Interviewer: A glutamate sits on a loop between the helices of this site. What protein does it belong to?

Designer: The target is an antitoxin Xre/MbcA/ParS-like toxin-binding domain-containing protein from Marinobacter, and facing it is a 94-residue minibinder. Every structure and outcome here is predicted, and none is measured.

Interviewer: The target sequence is: MDNDKDRVIRSVAEELGVAGDKLVEIASSNRYPGEDVAQLFQELRHSMIAAIGDDRENLAHWLETPNEALKGRPIDQLTSVQGFQHVIEYLDIASFKWR

The starting binder is: SMEDIEMAQKVMDMLMESPNDPEVLREAIRIIEEYLEEHEIPNEEAKRRLKEVLEKLKEAKRRGASKKELKRVFRDVRNSLLDIIVIVAKAMMQ

Predicted complex (target, then binder):
């Protein structure tokens, strides 16, 4: 297990108001071909804060609340590269950074 | 439609700055009601969702929601406003 990646993922979880073990479990239980999952979580954190703000309760609430556009809870989409990309794209559009 | 995004962002920011204040609840209701009365929202899905947001806020006001309940309502409404922003922004990209 890569301790540096786990540290990064736990730091992301802390900033997003979710359990560190939960994000580490998602990362270790899934495959992300061609990508560094710790970097994917860092990108997610940046996009979430840009769209939602930095309040941990608001960030966790968004991740854990079913979202029709994402066809479920955003946190449940983080099991694949495509899932990360869909969530990050949603957030980038919401923050109007696409232009 | 840029006005639609700006209105949604304004209300979202208000709700975030004051997570459970009944005065902010009343102000958010006023802003949305005025906007719906004075503006045509071309995207029907965004319009429908904004009306749902308004009704959720008004229901919380009618039942005298506690600060704990308002905190939850504000978070749910913020999520809905994000959805509205995304819907309108996607329509503008076409």
């Amino acid at each position: 297990m890569d301790n540096d990646k786990d540290r990064v993922i736990r730091s992301v979880a802390e900033e997003l108001g979710v359990a560190g073990d939960k994000l580490v479990e998602i990362a270790s239980s899934n495959r992300y071909p061609g990508e560094d999952v710790a970097q994917l979580f860092q990108e997610l954190r940046h996009s979430m804060i840009a769209a939602i703000g930095d309040d941990r309760e608001n960030l966790a609430h968004w991740l854990e609340t079913p979202n029709e556009a994402l066809k479920g809870r955003p946190i449940d989409q983080l099991t694949s590269v495509q899932g990360f990309q869909h969530v990050i794209e949603y957030l980038d559009i919401a923050s109007f950074k696409w232009r | 439609s840029m006005e639609d995004i700006e209105m949604a962002q304004k209300v979202m920011d208000m709700l975030m700055e004051s997570p459970n204040d009944p005065e902010v609840l009343r102000e958010a209701i006023r802003i949305i009601e005025e906007y719906l009365e004075e503006h045509e929202i071309p995207n029907e899905e965004a319009k429908r969702r904004l009306k749902e947001v308004l009704e959720k806020l008004k229901e919380a006001k009618r039942r005298g929601a506690s600060k704990k309940e308002l905190k939850r309502v504000f978070r749910d409404v913020r999520n809905s406003l994000l959805d509205i922003i995304v819907i309108v922004a996607k329509a503008m990209m076409q």

How do they meet?

Designer: Mostly through the binder's fourth helix, which runs from the target's polar Glu57, Asn58 and His61 to its hydrophobic Tyr90, Ile93 and Ala94. Helix 1 reaches target Phe96, and helix 3 faces that loop glutamate, Glu68. Every replacement is in the binder, and each round builds on the running best.

Interviewer: Does the Ile5→Leu + Val86→Gly + Met92→Arg variant enhance modelled binding?

Designer: No, predicted binding falls sharply, and no reliable complex emerges. Val86 rests against target Tyr90, Ile93 and Ala94, Ile5 meets target Phe96, and Met92 has no steady partner. Glycine plausibly empties the hydrophobic contact and loosens helix 4, though the three effects cannot be separated.

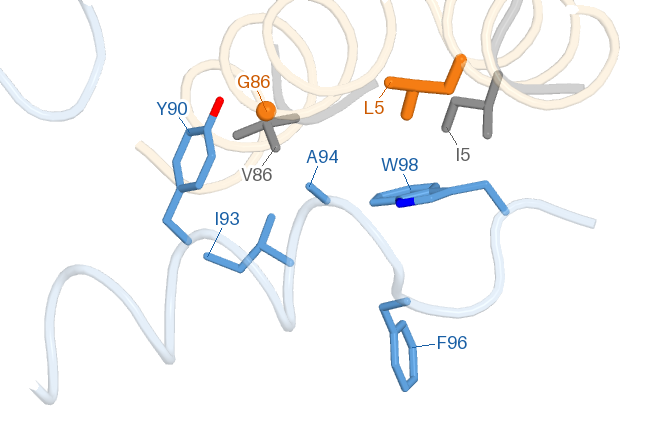
Val86→Gly and Ile5→Leu near target Tyr90, Ile93, Ala94 and Phe96, with old side chains gray, new ones orange and target residues blue. Here and below, any dashes link polar atoms that lie close in one sampled model; some don't hold up in repeat predictions, and the text doesn't count them.

Interviewer: Does Asp76→Pro + Met93→Lys improve computed binding?

Designer: No, it makes predicted binding worse and leaves the binder's placement uncertain. In the running best, Asp76 hydrogen-bonds to target His61 and Met93 lies against target Trp98. Proline may distort helix 4, while lysine brings charge to a nonpolar contact.

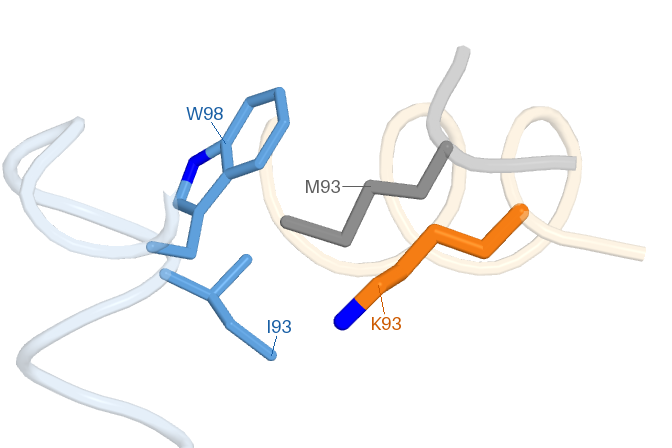
Met93→Lys beside target Ile93 and Trp98.

Interviewer: Would Met2→Asn + Asp13→Glu + Arg63→Lys be expected to raise or lower binding?

Designer: Neither; binding is likely unchanged, so the start stays. Position 2 in helix 1 lets go of target Phe96, but binder Gln9 picks up that ring, perhaps compensating. Positions 13 and 63 have no lasting contact before or after.

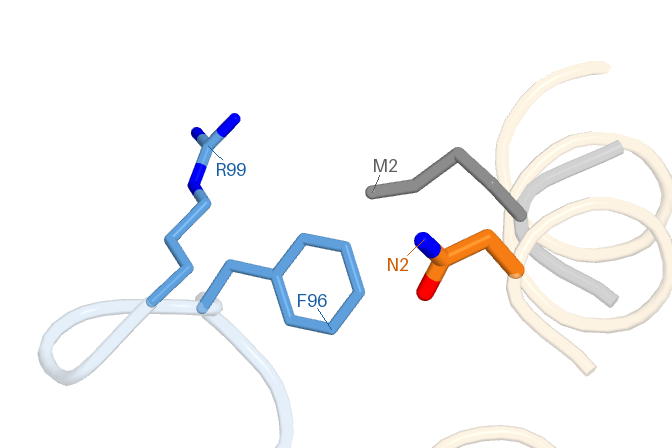
Met2→Asn near target Phe96 and Arg99.

Interviewer: How would predicted binding shift with Glu45→Arg + Arg75→Leu?

Designer: It would probably strengthen, and both replacements carry forward. On helix 3, Glu45 holds a negative charge near target Glu68, whereas arginine merely grazes it. On helix 4, Leu75 trades a salt bridge to target Glu57 and a hydrogen bond to Asn58 for packing against both, still touching His61. Relieved repulsion may explain the gain, but neither replacement is isolated.

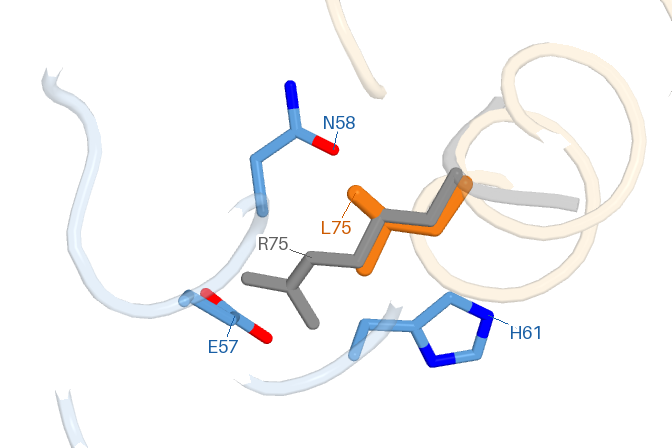
Arg75→Leu beside target Glu57, Asn58 and His61.

Interviewer: Could Arg49→Val + Leu75→Arg + Lys90→His boost modelled affinity?

Designer: Yes, it likely does, and this becomes the running best. Arg75 recovers its salt bridge and hydrogen bond. Val49 gives up helix 3's salt bridge to target Glu68, but binder Arg45 now makes one. His90 only brushes target Glu89 and Ile93, where lysine leans on Ile93. The credit belongs to the combination.

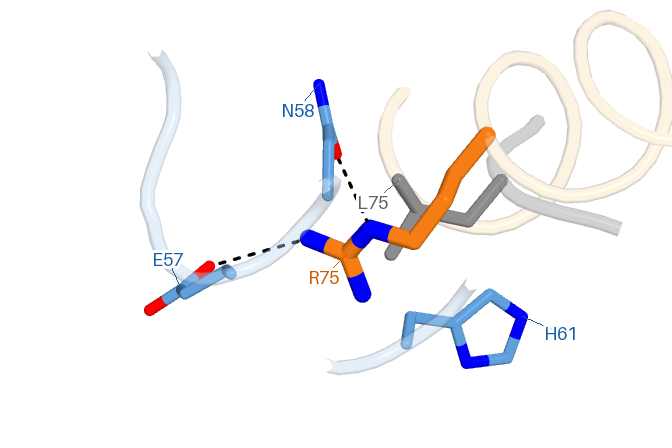
Leu75→Arg beside target Glu57, Asn58 and His61.

Interviewer: Is the Asp83→Pro variant expected to enhance binding?

Designer: No, it greatly reduces predicted binding. Asp83, midway along helix 4, hydrogen-bonds to target Tyr90 and the backbone of target Glu68. Proline just rests against the loop at Glu68 and Ala69. It has neither a carboxylate nor a backbone NH, so it probably costs both polar anchoring and helix regularity.

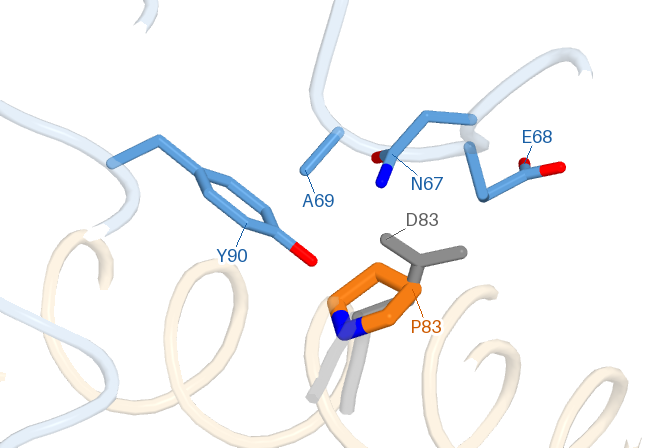
Asp83→Pro among target Asn67, Glu68, Ala69 and Tyr90.

Interviewer: Does Gln9→Arg + Asp21→Ser + Asn79→Val improve predicted binding?

Designer: No, modelled binding gets worse. Position 9 leaves target Phe96 for a hydrogen bond to the backbone of target Ala94, and loop position 21 has no steady partner either way. Val79 meets target Trp62 as asparagine does. These contacts do not clearly explain the loss.

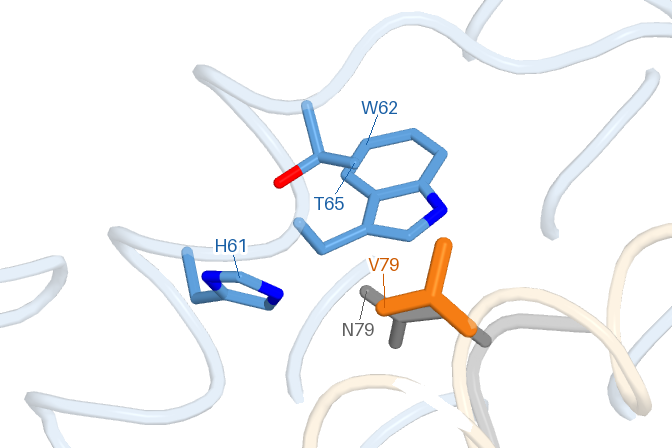
Asn79→Val near target His61, Trp62 and Thr65.

Interviewer: Relative to the running best, would Ile5→Thr + Val86→Leu be expected to raise or lower binding?

Designer: Lower it greatly, most likely, with no dependable arrangement of the complex. Ile5 has no steady contact in the running best, whereas Val86 nestles among target Ala69, Tyr90, Ile93 and Ala94. Leucine is also hydrophobic but longer, so shape may matter here, although Thr5 could contribute.

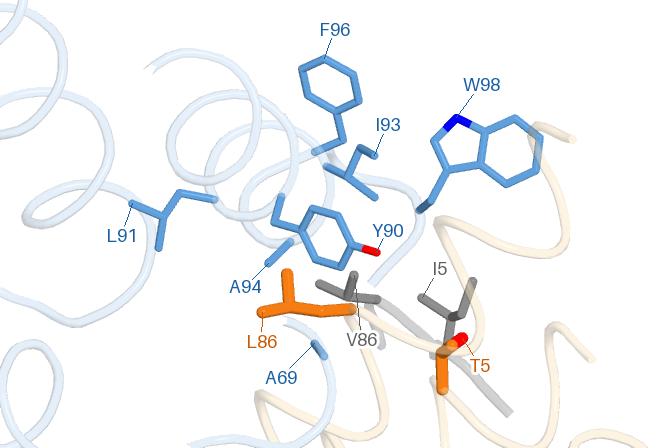
Val86→Leu and Ile5→Thr near target Ala69, Tyr90, Ile93, Ala94 and Phe96.

Interviewer: How would computed binding shift if the binder took on Lys10→Glu + Arg45→Glu + His90→Lys?

Designer: It would probably not shift, and nothing is kept. Arg45 forms a salt bridge with target Glu68 but sits near the target's positive Lys71; Glu45 instead presses against the like-charged Glu68. Either charge thus seems to have a drawback. Lys90 regains packing on target Ile93, and position 10 remains without a partner.

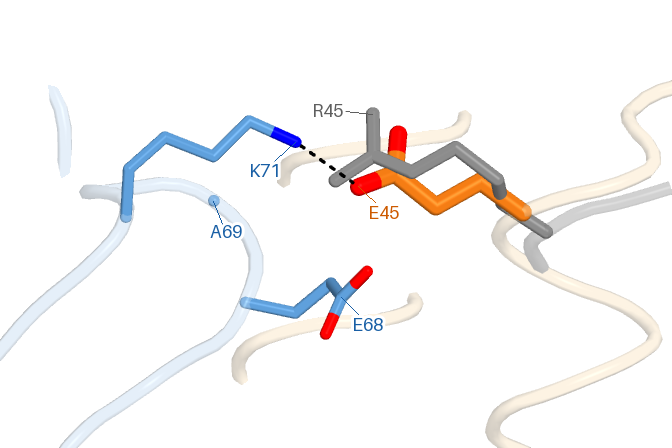
Arg45→Glu near target Glu68, Ala69 and Lys71.

Interviewer: Could Met2→Phe + Gln9→Phe + Asp76→Thr boost predicted affinity?

Designer: No, it likely reduces it a great deal. Both helix 1 phenylalanines reach target Trp98, with position 9 leaving Phe96. Thr76 loses aspartate's hydrogen bond to target His61 and scarcely reaches the ring. The new aromatic contacts apparently fail to offset what is lost.

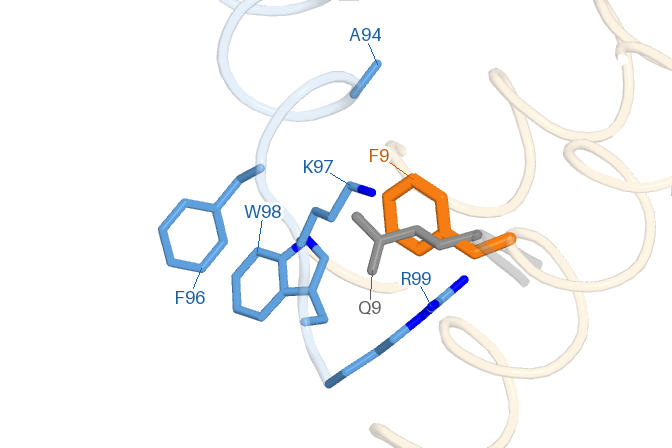
Gln9→Phe near target Ala94, Phe96 and Trp98.

Interviewer: Does the Ile5→Tyr + Asp83→His + Ile85→Trp variant enhance modelled binding?

Designer: No, predicted binding drops steeply, and the binder cannot be placed with confidence. Histidine removes the carboxylate facing the target loop. Tryptophan adds bulk where Ile85 skims target Ile93 and Ala94, and tyrosine enlarges a position with no steady partner. Lost hydrogen bonds and crowding are both plausible causes.

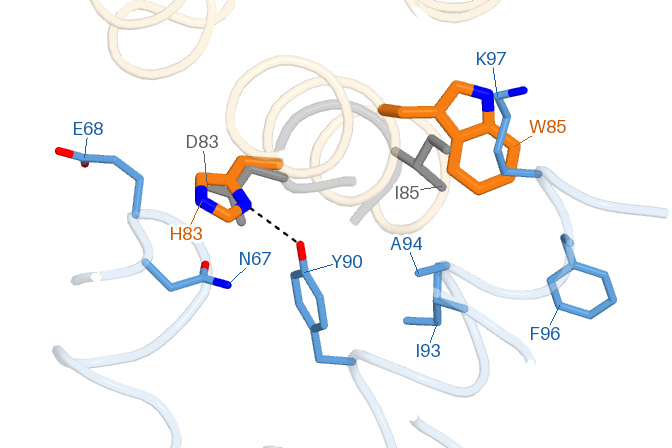
Asp83→His and Ile85→Trp near target Asn67, Glu68, Tyr90, Ile93 and Ala94.

Interviewer: Does Arg45→Val improve computed binding?

Designer: Yes, in the prediction, and Val45 joins the running best. Valine hardly reaches target Glu68, surrendering arginine's salt bridge and backbone hydrogen bond, but it also removes the positive charge near target Lys71. My inference is that a small neutral side chain suits a spot beside both charges.

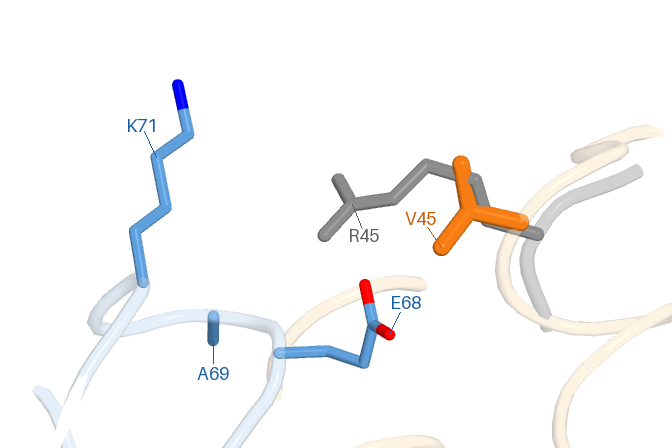
Arg45→Val near target Glu68, Ala69 and Lys71.

Interviewer: Would Val49→His + Asp76→Tyr + Val86→Trp be expected to raise or lower binding?

Designer: Lower it, most likely. Val49 now rests on target Glu68, which histidine only grazes. Tyr76 loses the hydrogen bond to target His61, while Trp86 keeps valine's partners. Binder Arg48 also loses a salt bridge to Glu68, and binder Asn79 leaves target Trp62, so the added bulk may disturb neighboring contacts.

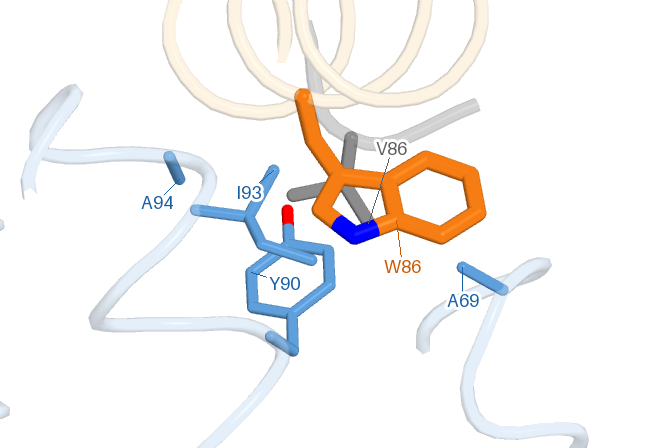
Val86→Trp among target Ala69, Tyr90, Ile93 and Ala94.

Interviewer: How would predicted binding shift with Arg75→Tyr + Asn79→Trp + Val86→Leu?

Designer: It would likely weaken severely. Trp79 reaches beyond target Trp62 to a broad hydrophobic surface including Ile52, Tyr90 and Trp98, but the binder changes position. Tyr75 loses target Asn58, Leu86 loses target Ala69 and Ala94, and binder Asp83 loses its backbone hydrogen bond to Tyr90. The large ring may be levering helix 4 out of place.

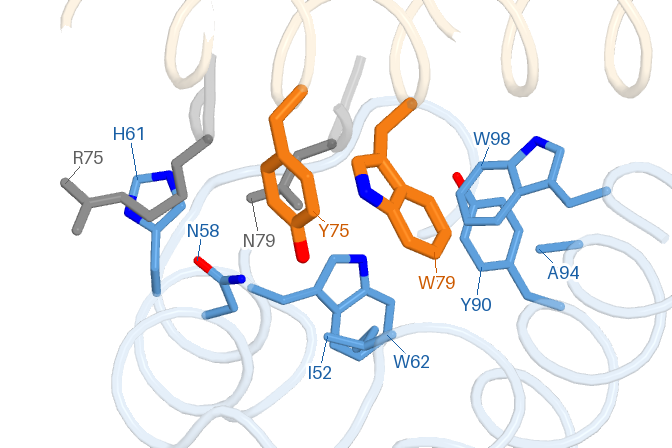
Asn79→Trp and Arg75→Tyr near target Ile52, Asn58, His61, Trp62, Tyr90 and Trp98.

Interviewer: Could His90→Lys alone boost modelled affinity?

Designer: No, binding likely stays level, so histidine remains. Lysine lies against target Ile93, where histidine makes only glancing contact with it and Glu89. This position late in helix 4 seems to accept either.

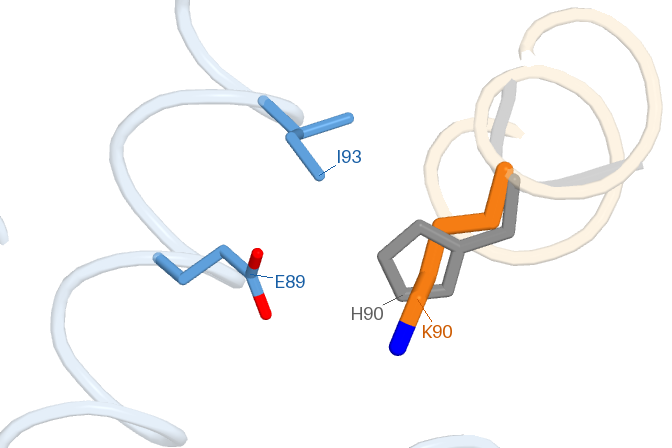
His90→Lys beside target Glu89 and Ile93.

Interviewer: Is the Arg48→Ala + Ile85→Arg variant predicted to enhance binding?

Designer: No, computed binding is far weaker. Alanine removes helix 3's salt bridge to target Glu68. Arg85 turns a light touch on target Ile93 and Ala94 into a hydrogen bond to the Ala94 backbone, but brings charge to a largely nonpolar patch. Either change could be responsible.

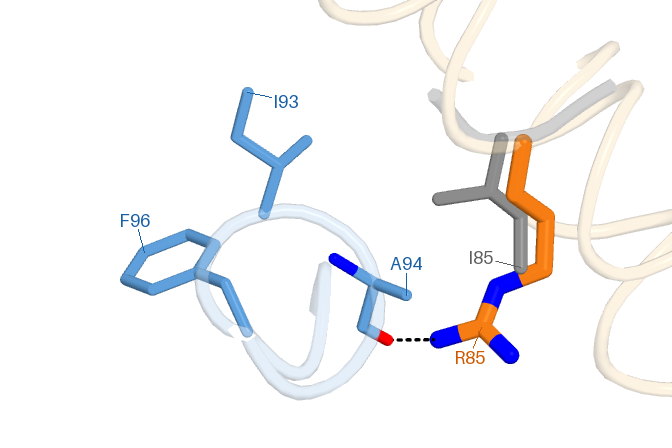
Ile85→Arg near target Ile93, Ala94 and Phe96.

Interviewer: Does Asp83→Asn improve modelled binding?

Designer: No, it makes predicted binding worse. Asparagine hydrogen-bonds to target Asn67 and Tyr90 but loses aspartate's bonds to the backbone of target Glu68 and Ala69. Since the two side chains are nearly the same size, this suggests the loop prefers a carboxylate, which is well suited to accepting bonds from backbone NH groups.

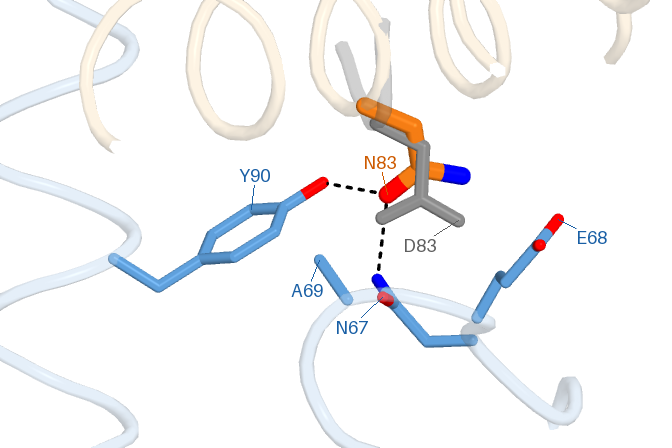
Asp83→Asn among target Asn67, Glu68, Ala69 and Tyr90.

Interviewer: Would Asp83→Pro + Ile87→Leu be expected to raise or lower binding?

Designer: Lower it, most likely, and by a wide margin. Pro83 touches target Ala69 but makes none of aspartate's hydrogen bonds. Leu87, a turn along the helix, settles against Ala69 where isoleucine only brushes the loop. That apparently cannot rescue proline, which is very costly even alone.

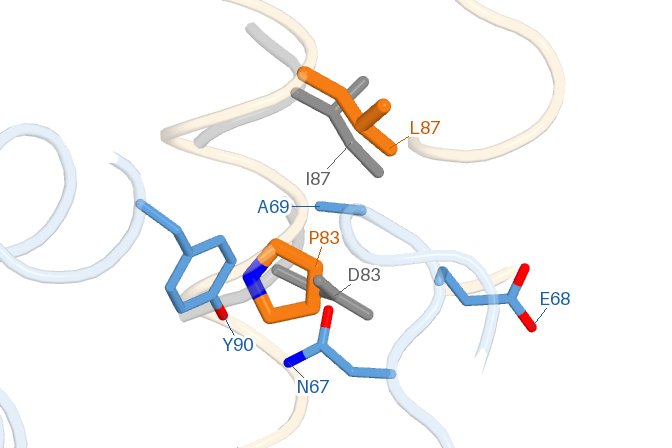
Asp83→Pro and Ile87→Leu near target Asn67, Glu68, Ala69 and Tyr90.

Interviewer: Which design comes out best overall?

Designer: The one from the Arg45→Val round, predicted to bind far better than the start, with a confidently modelled interface. Its net replacements are Glu45→Val + Arg49→Val + Lys90→His.

Its sequence is: SMEDIEMAQKVMDMLMESPNDPEVLREAIRIIEEYLEEHEIPNEVAKRVLKEVLEKLKEAKRRGASKKELKRVFRDVRNSLLDIIVIVAHAMMQ

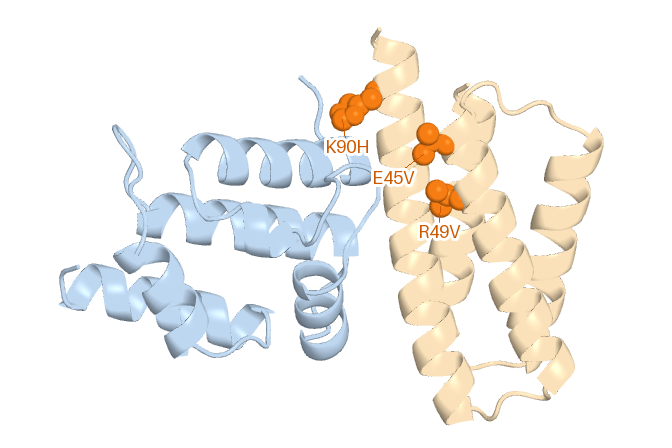
The whole final complex, with the target pale blue, the binder pale orange and side chains that differ from the start as orange spheres.

Interviewer: What does this target want from a binder?

Designer: The predictions favor an intact fourth helix with aspartate at 83, bonded to the target's loop backbone and Tyr90. They also favor neutral valine over arginine at 45, beside target Glu68 and Lys71. Single replacements support both points, and show that position 90 takes histidine or lysine.

The rest is inferred from contacts and combined replacements. Compact Val86 suits the hydrophobic patch at target Tyr90, Ile93 and Ala94, and modest Asn79 fits against target Trp62. Binder Lys71, Arg75, Asp76 and Arg78 supply charged partners for target Glu57, Asn58 and His61. Binder Arg48 and Val49 meet target Glu68, while binder Ile5 and Gln9 cover target Phe96.

The predictions disfavor proline in helix 4 and any loss of the carboxylate at 83. They also disfavor combinations that shrink or enlarge Val86, replace Asp76 or Asn79, remove Arg48, or put a large side chain at 85, even when new contacts appear.